Scientist: How does an antibody hold a helical surface where many acidic side chains surround a few hydrophobic ones? The target is UPF0122 protein SAMN03080599_00466 from Acidaminobacter: MFDKKIKLGTMFEFYGQLLTEKQQEILEDYCILDLSFGEISEELGISRQAVYDTIKRAEKQLDQYEDKLGMAARFEQREKAIRHLVDGMREIDVKISEEAEASELHERISELIREASDILE

The starting Fv, with its heavy chain (HC) and light chain (LC) each numbered sequentially, is: VH: EVKLLESGPGLVQPSQTLSLTCTVSGFSLRFQYISWVRQPPGKGLEWIAAIRFEFDTEYNSALKSRLSINRDTSKSQVFLKMNSLQTEDTAIYFCTRGWNRRYLAYWGPGTMVTVSS VL: DIQMTQSPPSLSASLGDKVTITCQASQDVTNNLAWYQQKPGKAPRQLIRYASRLRLGTPSRFSGSGSGRDFSFSISNVASEDIASYYCLQANSGNTFGAGTKLEIK

Predicted structure:
């Protein structure tokens, strides 16, 4: 349940603009503003069941978009890979900085860290 | 619950670089849209920049050449830098949270920045 | 860039009045428009989003309408706690605030 809402919020951030305006408004309330079904029901003047049904339909549509497009999975894989490289280069740079005779390697590693970090930005 | 808090230098001199920090709590920064908005004393609101991911940034076109926005999700912080400060950059600077660069639903209390000799 | 023309720049009203503030966008922004209230010394508070949808906790005497390029914001039965500055924000392409409207009570 908690994990399901976090997953929904993640998919909404990637694909929410492909949903109807009504779905976007309800998912913004639910995932971003953290309103309860009852609070959303009161705000929109619709039943709690209608709120639930809208969220369930949107969740299914978002899952279908990710199944076909894989944008969230690819983004996560790229971010993870680049962070792994940056972390590895920083670990090496710390060890190089501890060596009295390694200033050239330190400069080279620092440059690679900067280049990789710029890609993440 | 959801909380944003700005911090900055208070007083800076013209031509220097402004550095501001927004610290967020009550939500994960990783996928969240964070904006900066400023307000000169006695004047209106001006949106300046936004960030969602490390490379998903947007800037007010009139200020873009002087601005840089970055974040550190491990510290739950968003950073704004503004180069070549002038006295007209004197303002209260707010950070805000919204979805998809829109609607700016949660606001910090703001931090005053005075640019003066 | 989308420009927002907000009017009037200031208003003076009696308690119980109805007041109306307008915003005009330089381009079609569909319903991607919000309204904010800012009391002196405070951060802005969002009252309305999607042009007409009241945020939870916004009194029902506040309303918004419009789409495309022309938008209105109204306060019916103005109360003393409504003394504030009001801003529209378009969020269709980037973010652009109107210049603001200062509401005072006579």
């Amino acid at each position: 349940m908690f994990d399901k809402k976090i997953k929904l919020g993640t998919m909404f951030e990637f694909y929410g603009q492909l949903l109807t305006e009504k779905q976007q408004e309800i998912l913004e309330d639910y995932c971003i503003l953290d309103l309860s079904f009852g609070e959303i029901s009161e705000e929109l003047g619709i039943s709690r069941q209608a709120v639930y049904d809208t969220i369930k339909r949107a969740e299914k549509q978002l899952d279908q978009y990710e199944d076909k497009l894989g944008m969230a999975a690819r983004f996560e894989q790229r971010e993870k890979a680049i962070r792994h490289l940056v972390d590895g280069m920083r670990e090496i740079d710390v060890k190089i900085s501890e060596e009295a005779e390694a200033s050239e390697l330190h400069e080279r590693i620092s440059e690679l860290i900067r280049e990789a970090s710029d890609i993440l930005e | 619950e959801v909380k944003l808090l700005e911090s900055g230098p208070g007083l800076v001199q013209p031509s220097q670089t402004l550095s501001l920090t927004c610290t967020v709590s009550g939500f994960s920064l990783r996928f969240q849209y964070i904006s900066w908005v400023r307000q000169p004393p006695g004047k209106g609101l001006e949106w300046i920049a936004a960030i969602r991911f490390e490379f998903d940034t947007e800037y007010n076109s009139a200020l873009k050449s002087r601005l840089s926005i970055n974040r550190d999700t491990s510290k739950s912080q968003v950073f704004l830098k503004m180069n070549s400060l002038q006295t007209e950059d004197t303002a209260i600077y707010f950070c805000t949270r919204g979805w998809n660069r829109r609607y700016l639903a949660y606001w910090g209390p703001g931090t005053m920045v005075t640019v003066s000799s | 860039d989308i420009q927002m023309t907000q009017s009037p720049p200031s208003l003076s009203a009696s308690l119980g009045d109805k007041v109306t503030i307008t915003c005009q966008a330089s381009q079609d922004v569909t319903n991607n428009l919000a309204w904010y209230q800012q009391k002196p010394g405070k951060a802005p508070r969002q009252l309305i989003r999607y042009a007409s949808r009241l945020r939870l906790g916004t009194p029902s005497r506040f309303s918004g309408s419009g789409s495309g390029r022309d938008f209105s914001f109204s306060i019916s039965n103005v109360a003393s706690e409504d003394i504030a500055s009001y801003y529209c924000l378009q969020a269709n392409s980037g973010n652009t605030f109107g210049a603001g409207t200062k509401l005072e009570i006579k």

Colleague: Burying carboxylates costs them their water, so a binder has to balance polar partnerships against nonpolar packing. All structures and binding effects here are computed, not measured.

Scientist: Take HC F55D. Phe55 rests on target Leu120, and its backbone hydrogen-bonds to that of Glu121.

Colleague: The modelled interaction gets weaker, and no reliable pose emerges. Aspartate probably sacrifices hydrophobic contact while bringing negative charge to an acidic neighbourhood.

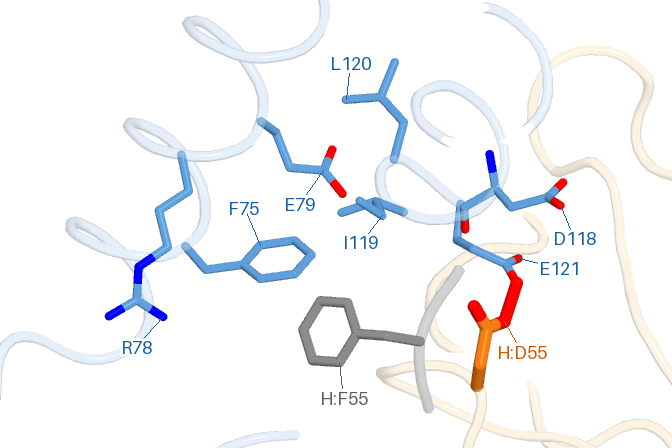
HC F55D near target Phe75, Leu120 and Glu121, with the old side chain gray, the new one orange and target residues blue. Here and below, any dashes link polar atoms that lie close in one sampled model; some don't hold up in repeat predictions, and the text doesn't count them.

Scientist: What about HC R97L? Arg97 lies against target Ile32 and hydrogen-bonds to its backbone.

Colleague: It is predicted to impair binding, leaving the placement uncertain. Leucine could pack against isoleucine, but its side chain cannot donate that hydrogen bond, which may be the cost.

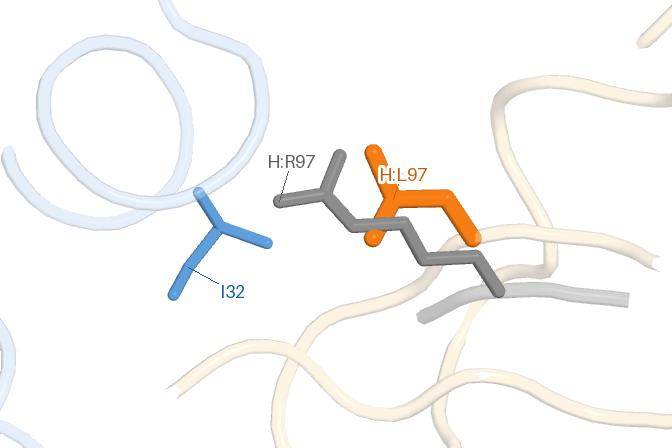
HC R97L beside target Ile32.

Scientist: Suppose HC R30Q and Y103L join LC R49N and L54Y. Arg30 pairs with target Glu76, and Arg49 with Glu28, Asp29 and Glu43. Tyr103 grazes Glu28, and Leu54 grazes Glu43.

Colleague: That candidate scores below the start, with no dependable pose. Lost salt bridges are a plausible cause, though no substitution is isolated.

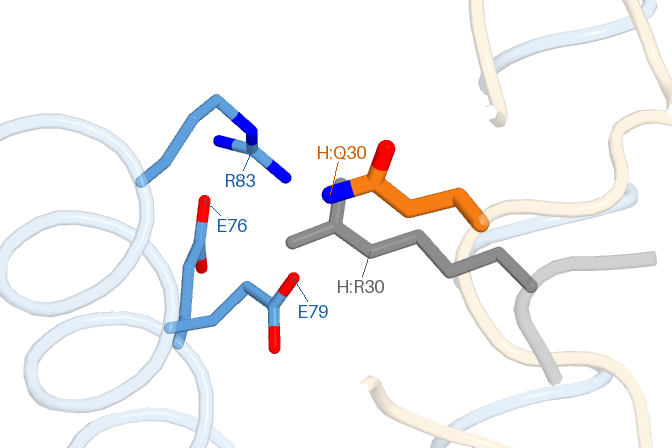
HC R30Q near target Glu76, Glu79 and Arg83.

Scientist: And LC R49K, Y50V, L54T and L56Y? Besides the contacts of Arg49 and Leu54, Tyr50 touches target Glu25 and hydrogen-bonds to Glu28, while Leu56 meets Glu39 and makes a backbone hydrogen bond to Glu43.

Colleague: Computed binding goes down, and the pose is unresolved. Keeping a positive charge at 49 is evidently not enough amid these changes. The start remains the running best.

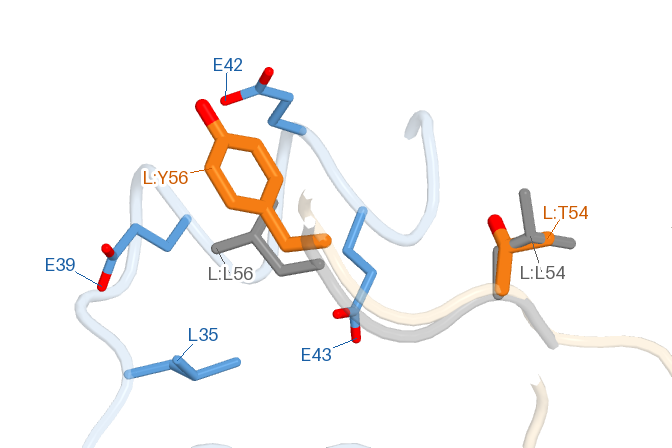
LC L56Y and L54T, overlaid on the earlier pose, near target Leu35, Glu39, Glu42 and Glu43.

Scientist: Consider HC Q32G and N100Q with LC R53T. Gln32 brushes target Ile32, and Asn100 brushes Gln17. Arg53 forms salt bridges with Glu25, Asp29 and Glu43 and contacts Leu44.

Colleague: The modelled interface improves, making this the running best. Gly32 makes a backbone hydrogen bond to target Glu13, and the longer Gln100 packs and hydrogen-bonds with Gln17. Thr53 only skims Glu25 and Leu44. HC Phe31 trades target Thr10 for Gly9, Cys31 and Ile32. The heavy-chain gains may outweigh the lost salt bridges.

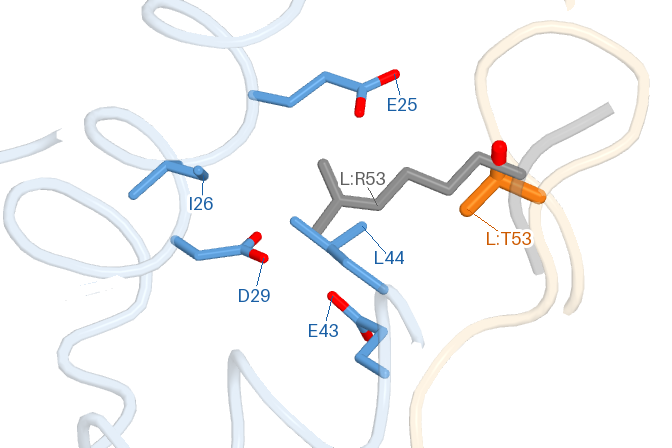
LC R53T near target Glu25, Asp29, Glu43 and Leu44.

Scientist: From there, how about HC F31P, F55M and R97H with LC L56I? Phe31 now contacts target Ile6, Gly9, Glu13, Cys31 and Ile32. Phe55 sits on Phe75 and Glu79, Arg97 on Ile32, and Leu56 along Glu39, Glu42 and Glu43.

Colleague: The modelled interface deteriorates sharply, with no trustworthy pose. Proline may distort CDR-H1, but several packing sites change together.

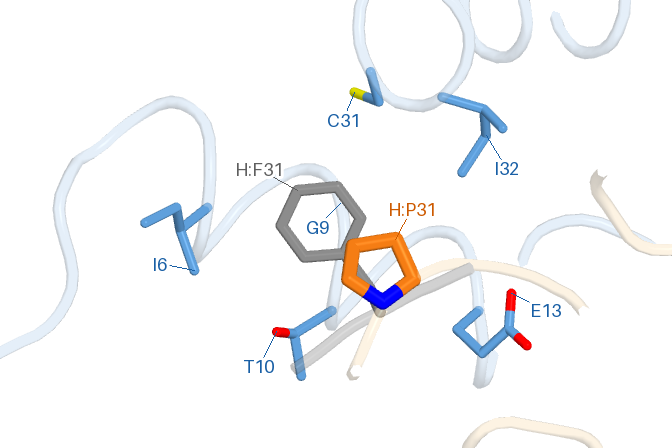
HC F31P near target Ile6, Gly9, Glu13, Cys31 and Ile32.

Scientist: What of HC G32D, R52W and F55Y? Gly32 bonds to target Glu13, Arg52 forms a salt bridge with it, and Phe55 covers Phe75 and Glu79.

Colleague: Computed binding goes down steeply, and the antibody finds no clear position. Removing a positive partner of Glu13 while adding a carboxylate nearby likely creates repulsion.

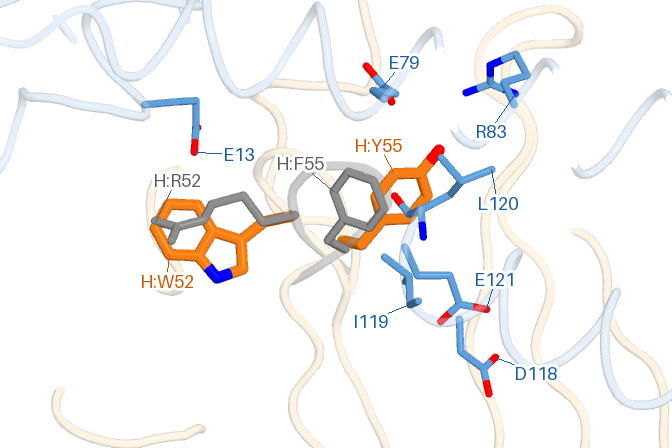
HC F55Y and R52W, overlaid on the earlier pose, near target Glu13, Glu79, Ile119 and Leu120.

Scientist: And HC F31R with LC Y50F and L56I? Phe31 occupies the patch around target Gly9, Tyr50 bonds to Glu28, and Leu56 lies along Glu39, Glu42 and Glu43.

Colleague: It scores far below the running best, without a credible pose. Arginine may fit that largely nonpolar patch poorly, and Phe50 lacks the hydroxyl for Glu28.

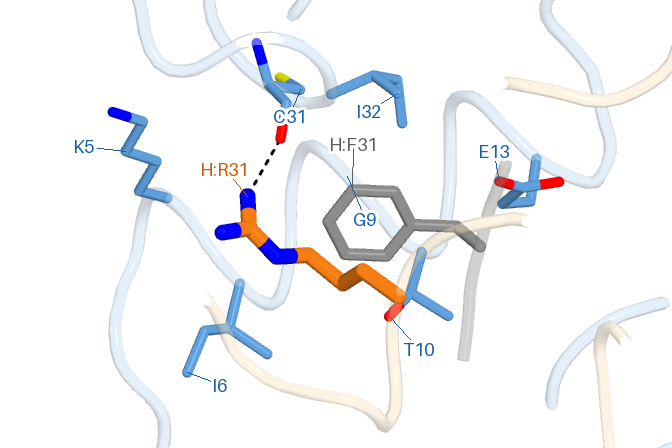
HC F31R near target Lys5, Ile6, Gly9, Glu13 and Ile32.

Scientist: What does HC R30T do alone? Arg30 now just grazes target Ile6.

Colleague: Computed binding is essentially unchanged. Threonine grazes Ile6 too, so there is apparently little to lose in this pose. Arg30 stays.

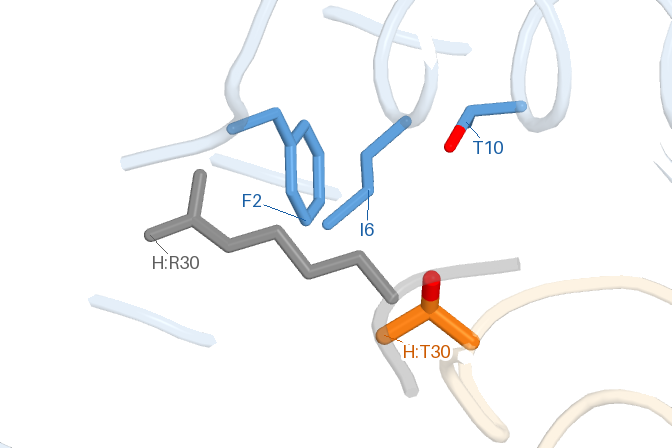
HC R30T near target Phe2, Ile6 and Thr10.

Scientist: Take HC F31V and L104P with LC T30S and G94L. Only Phe31 has steady contacts, on its patch around target Gly9.

Colleague: The modelled interaction gets stronger, and all four carry forward. Val31 keeps only Gly9, and the others remain off the target. Contacts don't explain the gain; loop shape might.

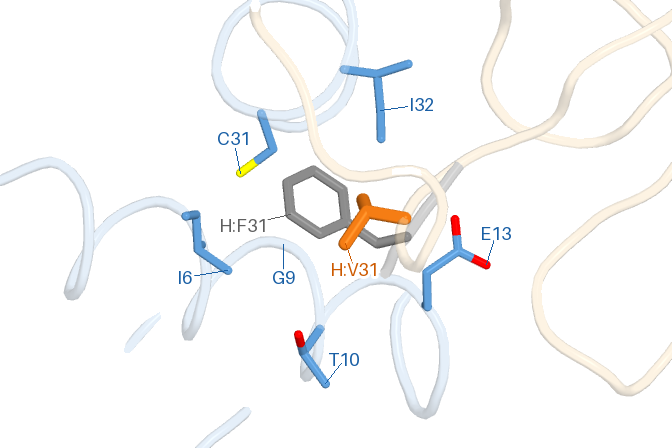
HC F31V near target Ile6, Gly9, Glu13, Cys31 and Ile32.

Scientist: What about HC G32Y, where glycine's backbone bonds to target Glu13?

Colleague: It is predicted to impair binding. Tyr32 instead hydrogen-bonds to the backbone of target Cys31 and packs against Ile32, and LC Thr53 gains a bond to Glu25. However, HC Val31 leaves Gly9, and HC Trp99 loses its hydrogen bond to Glu13. The ring probably displaces the loops.

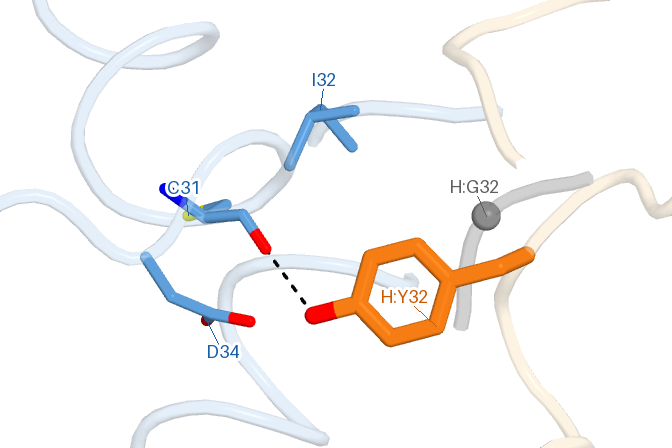
HC G32Y, with the old binder overlaid on the new pose, near target Cys31, Ile32 and Asp34.

Scientist: And HC G32S, a smaller side chain at that same Glu13 contact?

Colleague: The modelled interface deteriorates. Ser32 scarcely reaches target Glu13, HC Val31 loses Gly9, and HC Trp99 loses Glu13 and Glu28. New contacts, HC Val2 with Asp34 and HC Arg30 with Phe75, don't compensate. Position 32 seems to need glycine's compactness or backbone freedom.

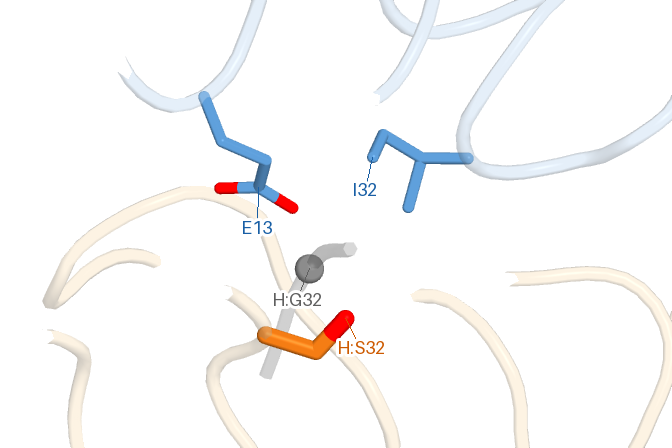
HC G32S near target Glu13 and Ile32.

Scientist: Consider HC G26R, R30A, R52K and F53S. Gly26 skims target Asp34, Arg30 now pairs with Glu79, Arg52 pairs with Glu13, and Phe53 packs against Phe14 and Phe75.

Colleague: The modelled interaction gets much weaker. Arg26 and LC Arg55 gain salt bridges with target Asp34 and Asp29 respectively, and Lys52 retains Glu13. But Ala30 loses contact, Ser53 merely brushes Glu79, and HC Trp99 loses its Glu13 bond. Added charge pairs apparently cannot offset these losses, notably the aromatic packing.

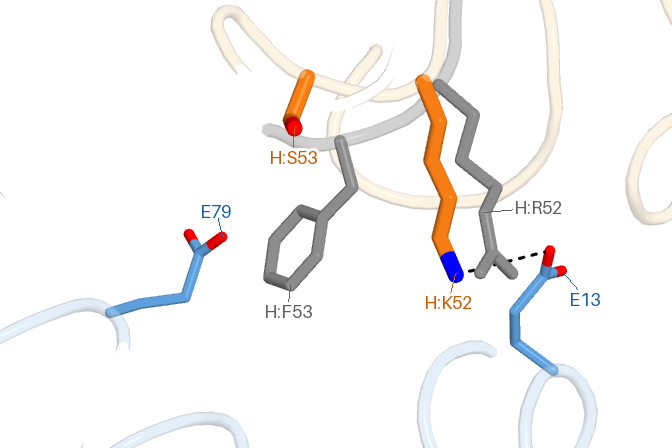
HC F53S and R52K, with the old binder overlaid on the new pose, near target Glu13 and Glu79.

Scientist: What about HC Y103A? Tyr103 now has no steady target contact.

Colleague: Computed binding goes up, so this becomes the running best. Ala103 makes no steady contact either, but HC Arg102 gains a hydrogen bond to target Gln24, and HC Phe55 reaches Ile119. HC Trp99 and LC Arg49 let go of Glu28, and HC Asp72 approaches the like-charged Glu121. Removing the ring may let CDR-H3 settle differently.

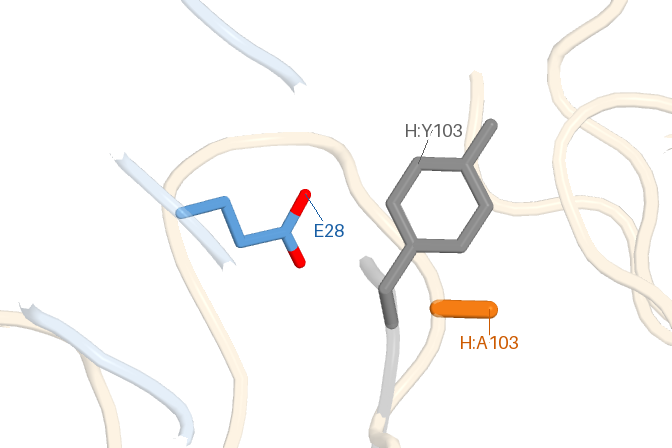
HC Y103A near target Glu28.

Scientist: And HC V31S and W99D with LC R49N and L54Y? Val31 touches target Gly9. Trp99 packs against Phe12, Gly16, Gln24 and Ile32 and bonds to Glu13. Arg49 pairs with Glu25, Asp29 and Glu43, which Leu54 grazes.

Colleague: It scores far below the running best, and no convincing pose remains. Losing tryptophan's broad surface and arginine's charge, while adding an acid, is a likely explanation.

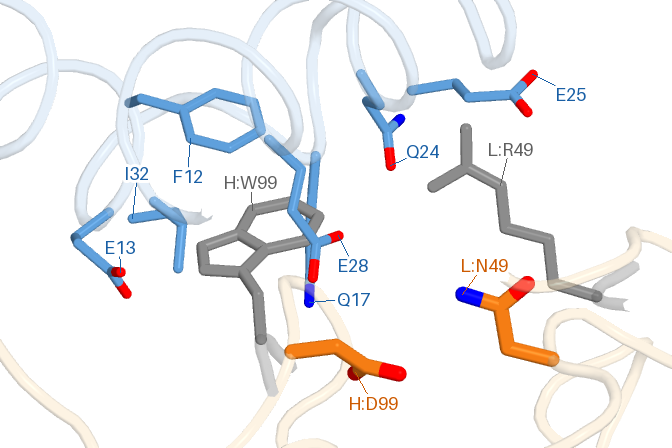
HC W99D and LC R49N near target Phe12, Glu13, Gln24, Glu25 and Ile32.

Scientist: Which design is best overall?

Colleague: The one carrying HC F31V, Q32G, N100Q, Y103A and L104P with LC T30S, R53T and G94L. It scores far above the start, with a moderately confident predicted interface: VH: EVKLLESGPGLVQPSQTLSLTCTVSGFSLRVGYISWVRQPPGKGLEWIAAIRFEFDTEYNSALKSRLSINRDTSKSQVFLKMNSLQTEDTAIYFCTRGWQRRAPAYWGPGTMVTVSS VL: DIQMTQSPPSLSASLGDKVTITCQASQDVSNNLAWYQQKPGKAPRQLIRYASTLRLGTPSRFSGSGSGRDFSFSISNVASEDIASYYCLQANSLNTFGAGTKLEIK

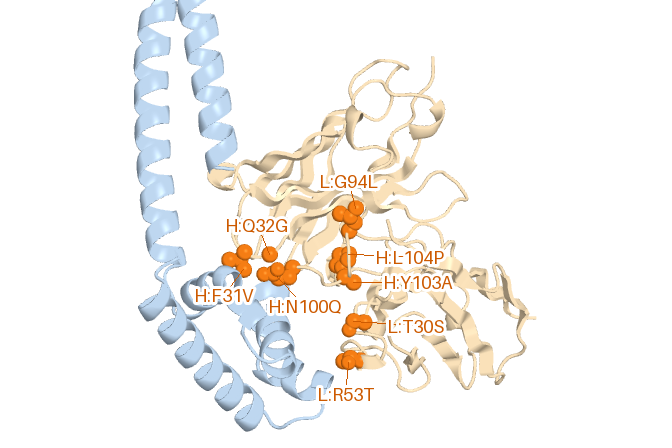
The final complex, with the target pale blue, the binder pale orange and side chains that differ from the start as orange spheres.

Scientist: So what does this target want?

Colleague: The predictions favor aromatic side chains on its nonpolar patches: HC Trp99 against target Phe12 and Ile32, Phe53 against Phe14 and Phe75, Phe55 against Phe75, Ile119 and Leu120, and Tyr106 against Leu33. They favor hydrogen-bond donors, with HC Arg97 at the Ile32 backbone, HC Gln100 at Gln17 and LC Tyr50 at Glu28, plus LC Arg49 facing Glu25, Asp29 and Glu43. They also favor glycine at HC 32 and alanine over tyrosine at HC 103.

Single substitutions support HC 32, 55, 97 and 103; the rest relies on contacts and combined changes. The predictions argue against side chains at HC 32, acids replacing aromatic anchors, and giving up packing merely to add salt bridges.